# Nanobody design against a Gillisia acetyltransferase

The target was ribosomal-protein-alanine N-acetyltransferase from an unclassified Gillisia.

Target sequence (possibly a single domain): MSITSWKIEKLHSARPSEFFRLILKNKEYIHPTFPVTVSSCETLWKTKSFFSDSKKLKKQGKGEYFVLKEEKTETLIGYFQIKNISQKIGRCEFAYFVDQDFQDQGIVSELVSKMIIFAFNELEMEKVVICTSKENQGSQQIAIKNNFQQEGVLRNEFKNYLGQLEDVVYFGLLKSDYQKHEK

Starting nanobody, numbered sequentially along the chain: QVQLQESGGGLVQAGGSLRLSCAASGNTRNAYGSGWYRQAPGKEREFVASIYSNGNTNYADSVKGRFTISRDNAKNTVYLQMNSLKPEDTAVYYCAVKILTFGSVIKPKEYWGQGTQVTVSS

The two are predicted to dock like this:
């Protein structure tokens, strides 16, 4: 697969049907890390409700929602959300996936680097978090490459889609860490 | 509205060194990355080096090990240290800054300087 020209757009630039197809195509790949999104989008009707709910949560300052599109075709190739937003302490969490056919093209690393700027400068956050499994070395390397620090391993913090408990590796990036590299 | 001012070009003997500077003015709060490009007569503009907001750098193969890009956060200035210069490095060098915009699409907007001449004599 050649390197793809792509862009980041707000979720509602896409039709619910397009997002439903993205989730369905990638269900087996993303189900372990996005079980709620998968279940919320298992039918077109549920996907429409997910779009409506995401608008409400965004208005409340509780989430931000984006899609990735291939520029030439306008095809959805990924998803990014900011979740677990604490307004009182300015903390938020990144969650994302890229379509299985677009892996290993540097898309995730570039996506994360751009969204860090959004979180600190547009949302005025104080801390960004990435949580991932011990087995997900790629996600861990993305966090490290973007200057996140591993803050801990939280034991039995995630029940996977098979009902098994997994540890979560917790990565944090402070605004002061970002400001050192930005300026 | 961002303005870039390049400086530090000139005439230098092969094997010598120069340091280019790119001072940015205006609102650079959302700068994603900065870079240097060059254009020799009769050739297309080519990538030289880039530095991103997270500190990561990239270099064209032709300059790796000889050129170093860096940033001075206090001065809002990006530098290109050019060592072991060769006649092939003769070109107009342009600074560029990519600044993210946060509308319906998150994309960089590019700003360019006017260029500075580097001439490496044999």
């Amino acid at each position: 697969m050649s390197i793809t020209s792509w862009k980041i757009e707000k979720l509602h630039s896409a039709r619910p049907s397009e997002f439903f197809r993205l989730i369905l195509k990638n269900k087996e790949y993303i189900h372990p890390t996005f079980p709620v999104t998968v279940s919320s989008c298992e039918t077109l009707w549920k996907t429409k409700s997910f779009f409506s709910d995401s608008k409400k949560l965004k208005k409340q300052g509780k989430g931000e929602y984006f899609v990735l599109k291939e520029e030439k075709t306008e095809t959805l190739i990924g998803y990014f959300q900011i979740k677990n937003i604490s307004q009182k302490i300015g903390r938020c969490e990144f969650a994302y996936f890229v379509d299985q056919d677009f892996q290993d093209q540097g898309i995730v690393s570039e996506l994360v680097s751009k969204m860090i700027i959004f979180a600190f400068n547009e949302l005025e956050m104080e801390k960004v978090v990435i949580c991932t499994s011990k087995e997900n070395q790629g996600s861990q390397q993305i966090a490290i490459k973007n200057n996140f620090q591993q803050e801990g391993v939280l034991r039995n913090e995630f029940k996977n889609y098979l009902g098994q408990l997994e540890d979560v590796v917790y990565f944090g990036l402070l605004k002061s860490d970002y400001q050192k590299h930005e300026k | 509205q961002v303005q870039l001012q390049e400086s530090g070009g000139g005439l230098v003997q092969a094997g010598g060194s120069l340091r280019l500077s790119c001072a940015a003015s205006g609102n650079t709060r959302n700068a994603y990355g900065s870079g240097w490009y060059r254009q020799a007569p009769g050739k297309e503009r080519e990538f030289v080096a880039s530095i991103y907001s997270n500190g990561n750098t990239n270099y064209a193969d032709s300059v790796k090990g000889r050129f170093t890009i860096s940033r001075d956060n206090a001065k809002n200035t990006v530098y290109l240290q050019m060592n072991s210069l060769k006649p092939e490095d003769t070109a107009v060098y342009y600074c560029a800054v990519k600044i993210l915009t946060f509308g319906s699409v998150i994309k960089p907007k590019e700003y360019w300087g006017q260029g500075t001449q580097v001439t490496v004599s044999s």

All structures and binding outcomes described here were computed predictions, not measurements.

## Round 1: K98E

The binder's K98, in CDR3, had no stable contact with the target. Swapping it for glutamate was predicted to improve binding, and the variant became the parent sequence. E98 made no stable contact either, so the contacts did not explain the gain.

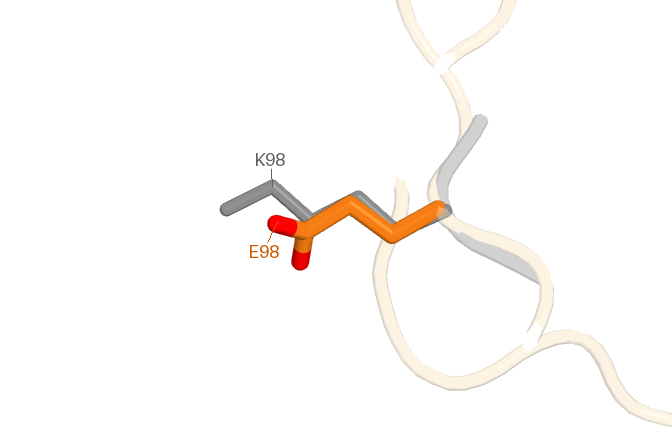
K98E, with no target residue near enough to draw; close-ups show old side chains in gray, new ones in orange and target residues in blue. In every panel, a dashed line is a polar contact in that particular model; the text follows the consensus of the predictions, so the two can differ.

## Round 2: S53H/S104L/I106V

S53 in CDR2 only grazed target S113, I117 and H181. In CDR3, S104 and I106 formed backbone hydrogen bonds with target strand residues K10 and I8, and I106 also packed against I8, F66 and M115.

Predicted affinity rose, and these swaps joined the parent sequence. H53 hydrogen-bonded to target S113 and packed against I116, I117 and Y178. The strand pairing survived, with L104 resting on target K10 and S13 and V106 touching only I8. Binder N30 and N56 gained hydrogen bonds to target E122 and the K145 backbone, respectively. Histidine plausibly filled space that serine had left empty, though this round isolated no single swap.

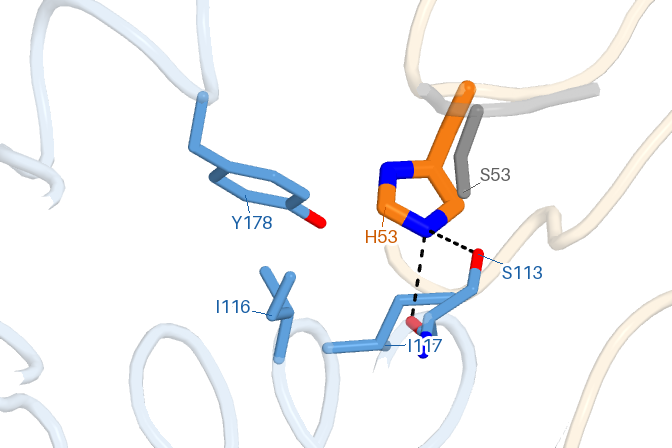
S53H with target S113, I116, I117 and Y178.

## Round 3: A31L/V105T

A31 in CDR1 brushed target I117, while V105 in CDR3 lay against target K7 and E9. The pair was predicted to be beneficial and was carried forward.

L31 still only brushed I117. T105 kept valine's packing and added a hydrogen bond to E9, and binder N73 gained one to the target's K180 backbone. Threonine's branched shape favors strands and its hydroxyl suits charged neighbors, which may have helped, but its effect could not be separated from that of A31L.

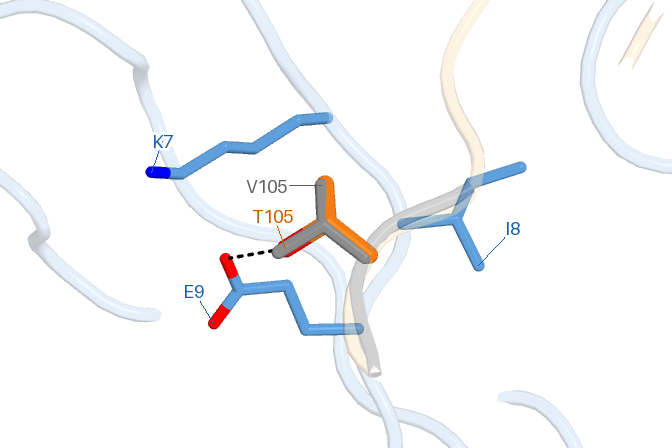
V105T with target K7, I8 and E9.

## Round 4: H53D/L100D/V106F

H53 bonded to target S113 and packed on I116, I117 and Y178. L100 in CDR3 covered target K114 and I117, and V106 paired with I8.

These swaps were predicted to be severely deleterious, and the parent sequence stayed. The variant had no reliable pose from which to read contacts. Placing carboxylates against a largely nonpolar helix face was a likely cause, since charged groups are costly to strip of water.

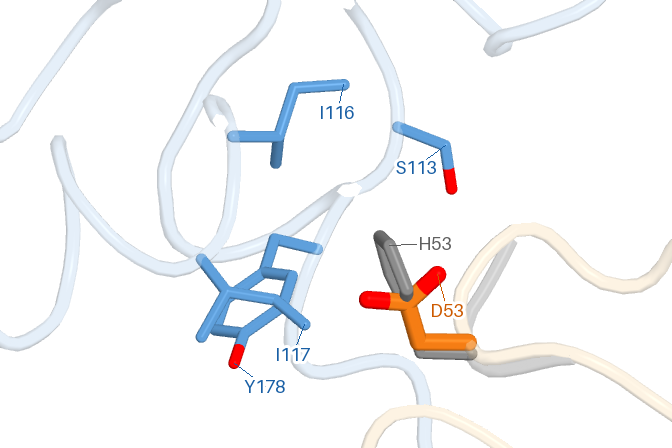
H53D overlaid on the parent's pose, with target S113, I116, I117 and Y178.

## Round 5: F102T/T105N/V106Y

F102 in CDR3 packed against target I117, F118 and E122, while T105 and V106 ran along the target strand at K7 to E9. Predicted affinity fell sharply, and the variant was dropped.

T102 reached only E122, and N105 lost the K7 contact and the E9 hydrogen bond. Y106 stayed paired with I8 and added packing and a hydrogen bond at target F118, but binder L104 lost its backbone bond to K10, and N30 its bond to E122. Reduced hydrophobic cover and frayed strand pairing probably outweighed the additions.

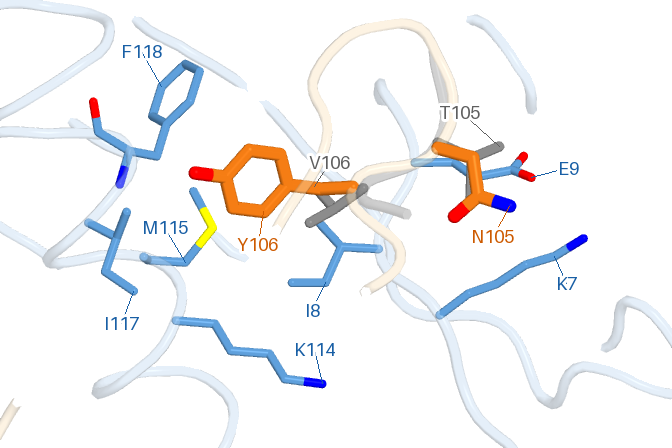
V106Y and T105N with target K7, I8, E9, K114, M115, I117 and F118.

## Round 6: G35L/A96V/L100G

G35, at the end of CDR1, and A96, at the base of CDR3, had no steady target contacts. L100 packed on target K114 and I117. The combination was predicted to impair binding greatly and was not kept.

None of the new residues held a contact with the target. Glycine removed leucine's packing and may have loosened CDR3, while the extra bulk at 35 and 96 could have disturbed the loop's base.

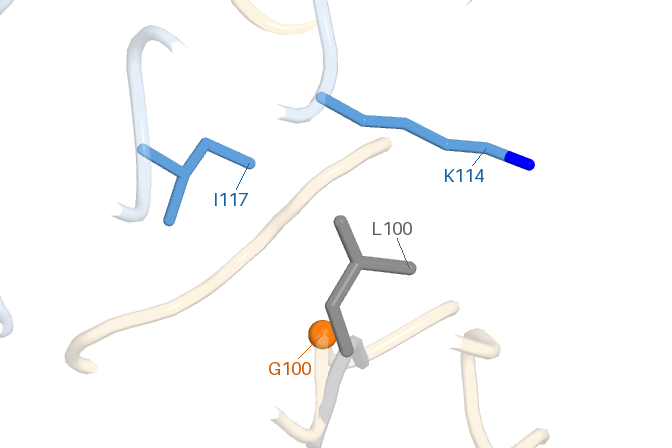
L100G with target K114 and I117.

## Round 7: S34Y/F102I/E110Q

The binder's S34 (CDR1) and E110 (CDR3) made no lasting target contact, whereas F102 lay on target I117, F118 and E122. The swaps were predicted to be harmful, leaving the parent sequence unchanged.

Y34 grazed target M1, and Q110 stayed out of contact. I102 kept F118 and E122 but no longer reached I117. Binder Y32 gained a hydrogen bond to target S113, while H53 lost one there and N30 lost its bond to E122. As in round 5, a smaller residue at 102 may have covered the helix less well.

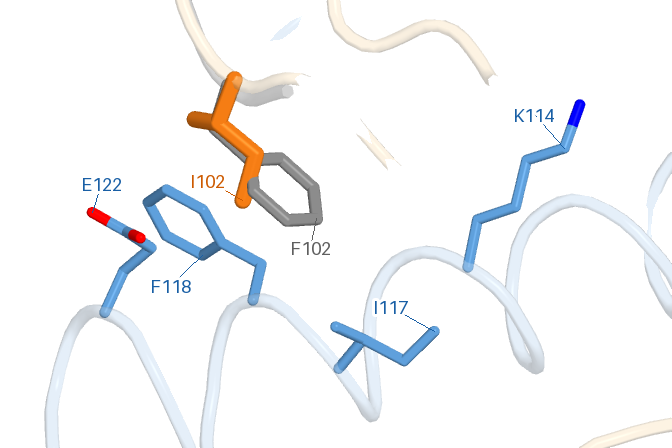
F102I with target K114, I117, F118 and E122.

## Round 8: R29K

R29 in CDR1 packed on target N121 and hydrogen-bonded to its backbone. Lysine was predicted to be neutral, so the parent sequence kept arginine. K29 retained the packing and traded the hydrogen bond for a salt bridge with target E122. Either long, positive side chain seemed to suit this spot.

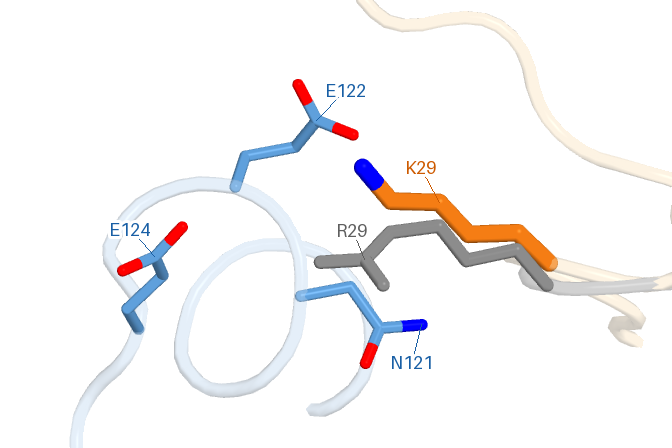
R29K with target N121, E122 and E124.

## Round 9: R29I/A96P

R29 engaged target N121, while A96 had no steady contact. Together, the swaps were predicted to diminish binding drastically, and they were discarded.

The nanobody adopted a different pose, with neither I29 nor P96 in stable contact. Isoleucine lacks the reach and charge of arginine or lysine, and proline may have distorted the strand entering CDR3. Either could have been responsible.

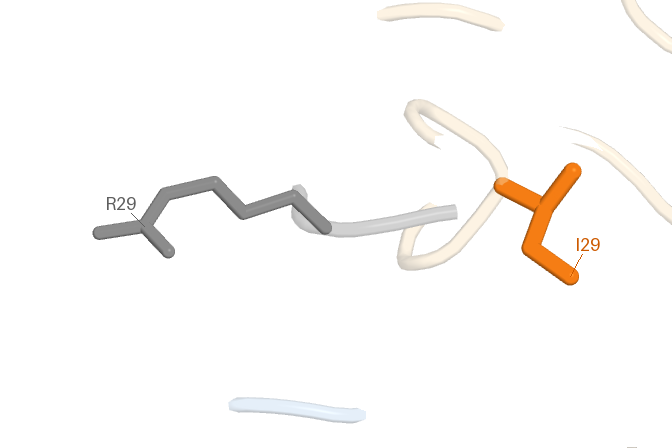
R29I, with the parent overlaid on the new pose and no target residue near enough to draw.

## Round 10: H53F/L104R

H53 combined hydrogen bonds to target S113 with packing on I116, I117 and Y178. L104 paired with the target's K10 backbone and touched S13. Predicted affinity fell, and the parent sequence was retained.

R104 reproduced leucine's contacts. F53 kept the packing and gained a backbone bond with target E182, but could not hydrogen-bond to S113, which binder Y32 did instead. Binder N54 and N73 lost their bonds to target N146 and K180. The site may prefer a ring with polar atoms, although arginine's charge near K10 could also have contributed.

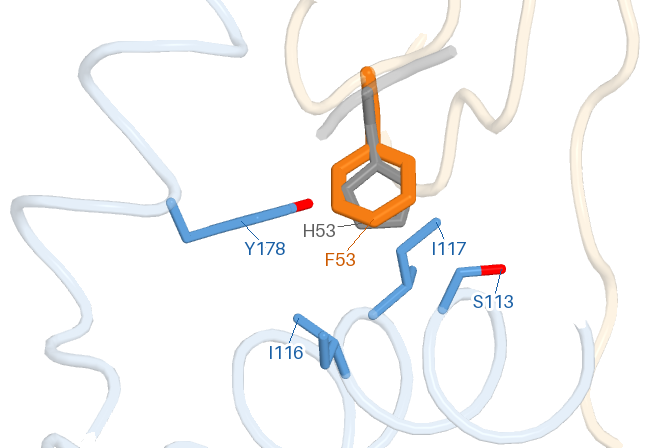
H53F with target S113, I116, I117 and Y178.

## Round 11: L100D/V106F

L100 rested on target K114 and I117, and V106 on I8. This pair, a repeat of round 4 without H53D, was predicted to impair binding and was set aside.

Binder D100 and E98 both formed salt bridges with K114, and F106 stayed paired with I8 while reaching target F66, M115 and F118. However, position 100 no longer covered I117, binder Y32 came off target S113, and N30 lost its bond to E122. The new contacts apparently did not repay these losses. The steeper decline in round 4 implicated H53D as an additional liability on this background.

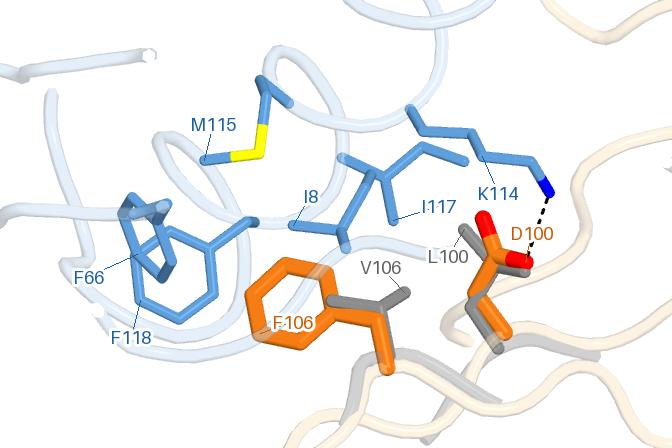
V106F and L100D with target I8, F66, K114, M115, I117 and F118.

## Round 12: Y32L/N54Y/T105K

Y32 in CDR1 spanned target S113, K114 and I117. N54 in CDR2 hydrogen-bonded to target N146 and N147, and T105 to E9. The set was predicted to be very harmful and was rejected.

L32 no longer reached S113, and Y54 exchanged its former partners for target S113 and H181. K105 formed a salt bridge with E9 but sat near the target's like-charged K7. Binder H53 and N73 lost hydrogen bonds to S113 and K180. Disruption around S113 and repulsion at the strand may both have mattered.

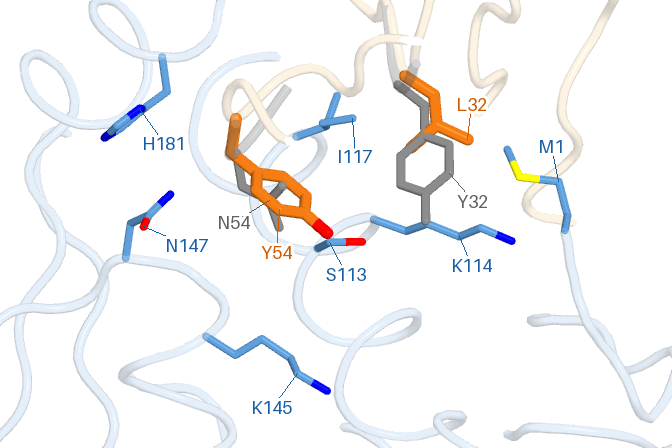
N54Y and Y32L with target S113, K114, I117, K145, N147 and H181.

## Round 13: N54E

N54 hydrogen-bonded to target N146 and, through its backbone, to N147. Glutamate was predicted to be harmless but no improvement, so asparagine stayed.

E54 kept the N147 bond, packed on N146 and hydrogen-bonded to target S113, while binder D72 came to rest on target E182. This polar site appeared to accept a change of hydrogen-bond partner.

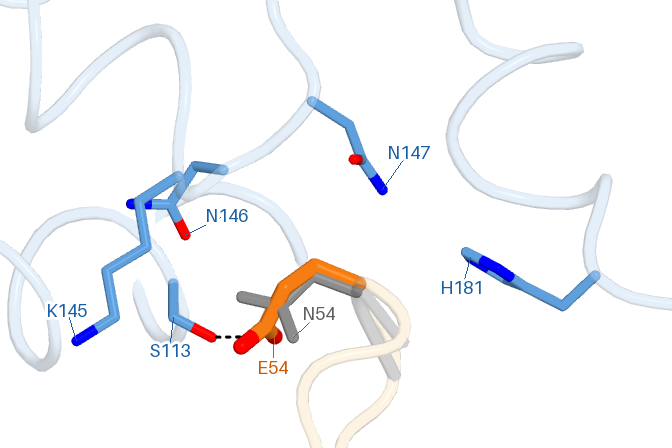
N54E with target S113, K145, N146, N147 and H181.

## Round 14: N30V/Y32R

N30 in CDR1 packed on target I117 and hydrogen-bonded to N121 and E122. Y32 lay across target S113, K114 and I117. Predicted affinity fell steeply, and neither swap was adopted.

The pose shifted, with V30 only skimming I117 and N121. R32 still touched I117 and formed a salt bridge with target E110, but came close to the positive K114. Binder H53 left I116, and N54 and N73 lost their bonds to N146 and K180. Losing a polar anchor while adding repulsion probably unsettled the interface.

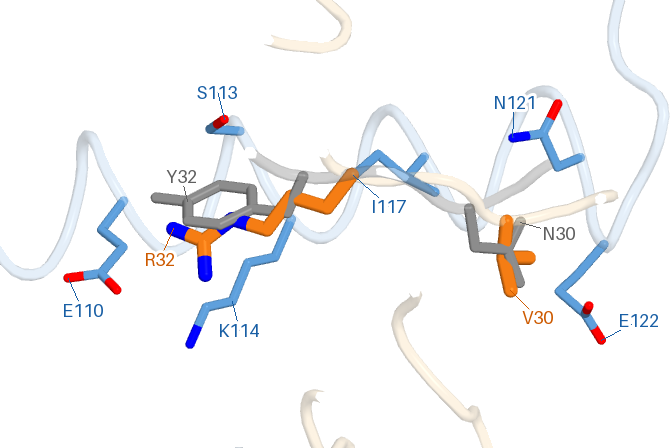
Y32R and N30V with target E110, S113, K114, I117, N121 and E122.

## Round 15: N30D

N30 touched target I117 and hydrogen-bonded to N121 and E122. With aspartate, predicted affinity held about level, and the parent sequence remained.

D30 kept the I117 packing and N121 bond but faced a like charge in E122. Binder R29 gave up its bond to the N121 backbone and formed a salt bridge with E122, perhaps offsetting that repulsion.

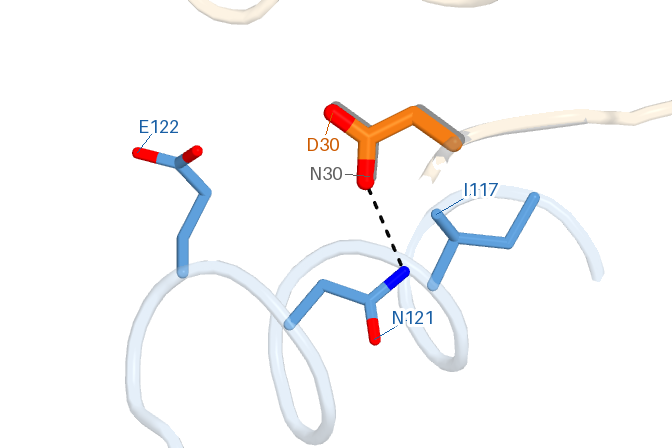
N30D with target I117, N121 and E122.

## The best design

The best design came from round 3 and carried A31L/S53H/K98E/S104L/V105T/I106V. It was predicted to bind far better than the starting nanobody, with a confidently modelled interface.

Final sequence: QVQLQESGGGLVQAGGSLRLSCAASGNTRNLYGSGWYRQAPGKEREFVASIYHNGNTNYADSVKGRFTISRDNAKNTVYLQMNSLKPEDTAVYYCAVEILTFGLTVKPKEYWGQGTQVTVSS

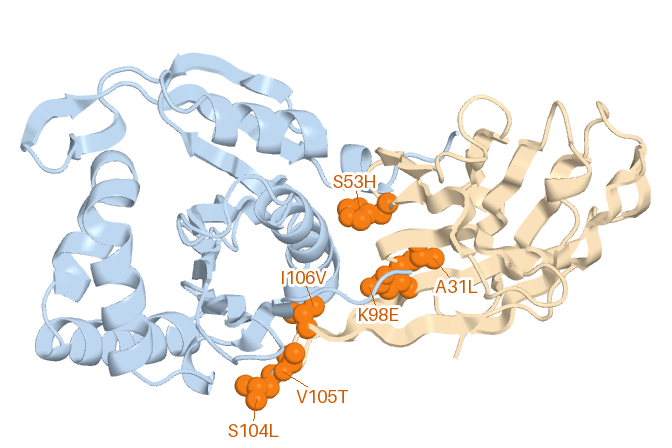
The final complex, with the target in pale blue, the binder in pale orange and side chains changed from the start as orange spheres.

## What the target wants

The predictions favored covering the target helix around I117 with large, uncharged side chains: binder Y32, H53, L100 and F102. Histidine at 53 offered both ring packing and hydrogen bonds to target S113. They also favored CDR3 backbone pairing with target I8 and K10, supported by L104, T105 and a compact V106.

At the polar margins, the predictions accepted arginine or lysine at binder 29, asparagine or aspartate at 30, and asparagine or glutamate at 54. Glutamate was preferred over lysine at 98.

Changes to avoid, all inferred from combined swaps, included aspartate at binder 53 or 100, smaller residues at 32, 100 or 102, aromatics at 106, positive charges beside target K7 or K114, and valine or proline at binder 96. New salt bridges did not rescue predicted binding in variants that gave up packing on the helix.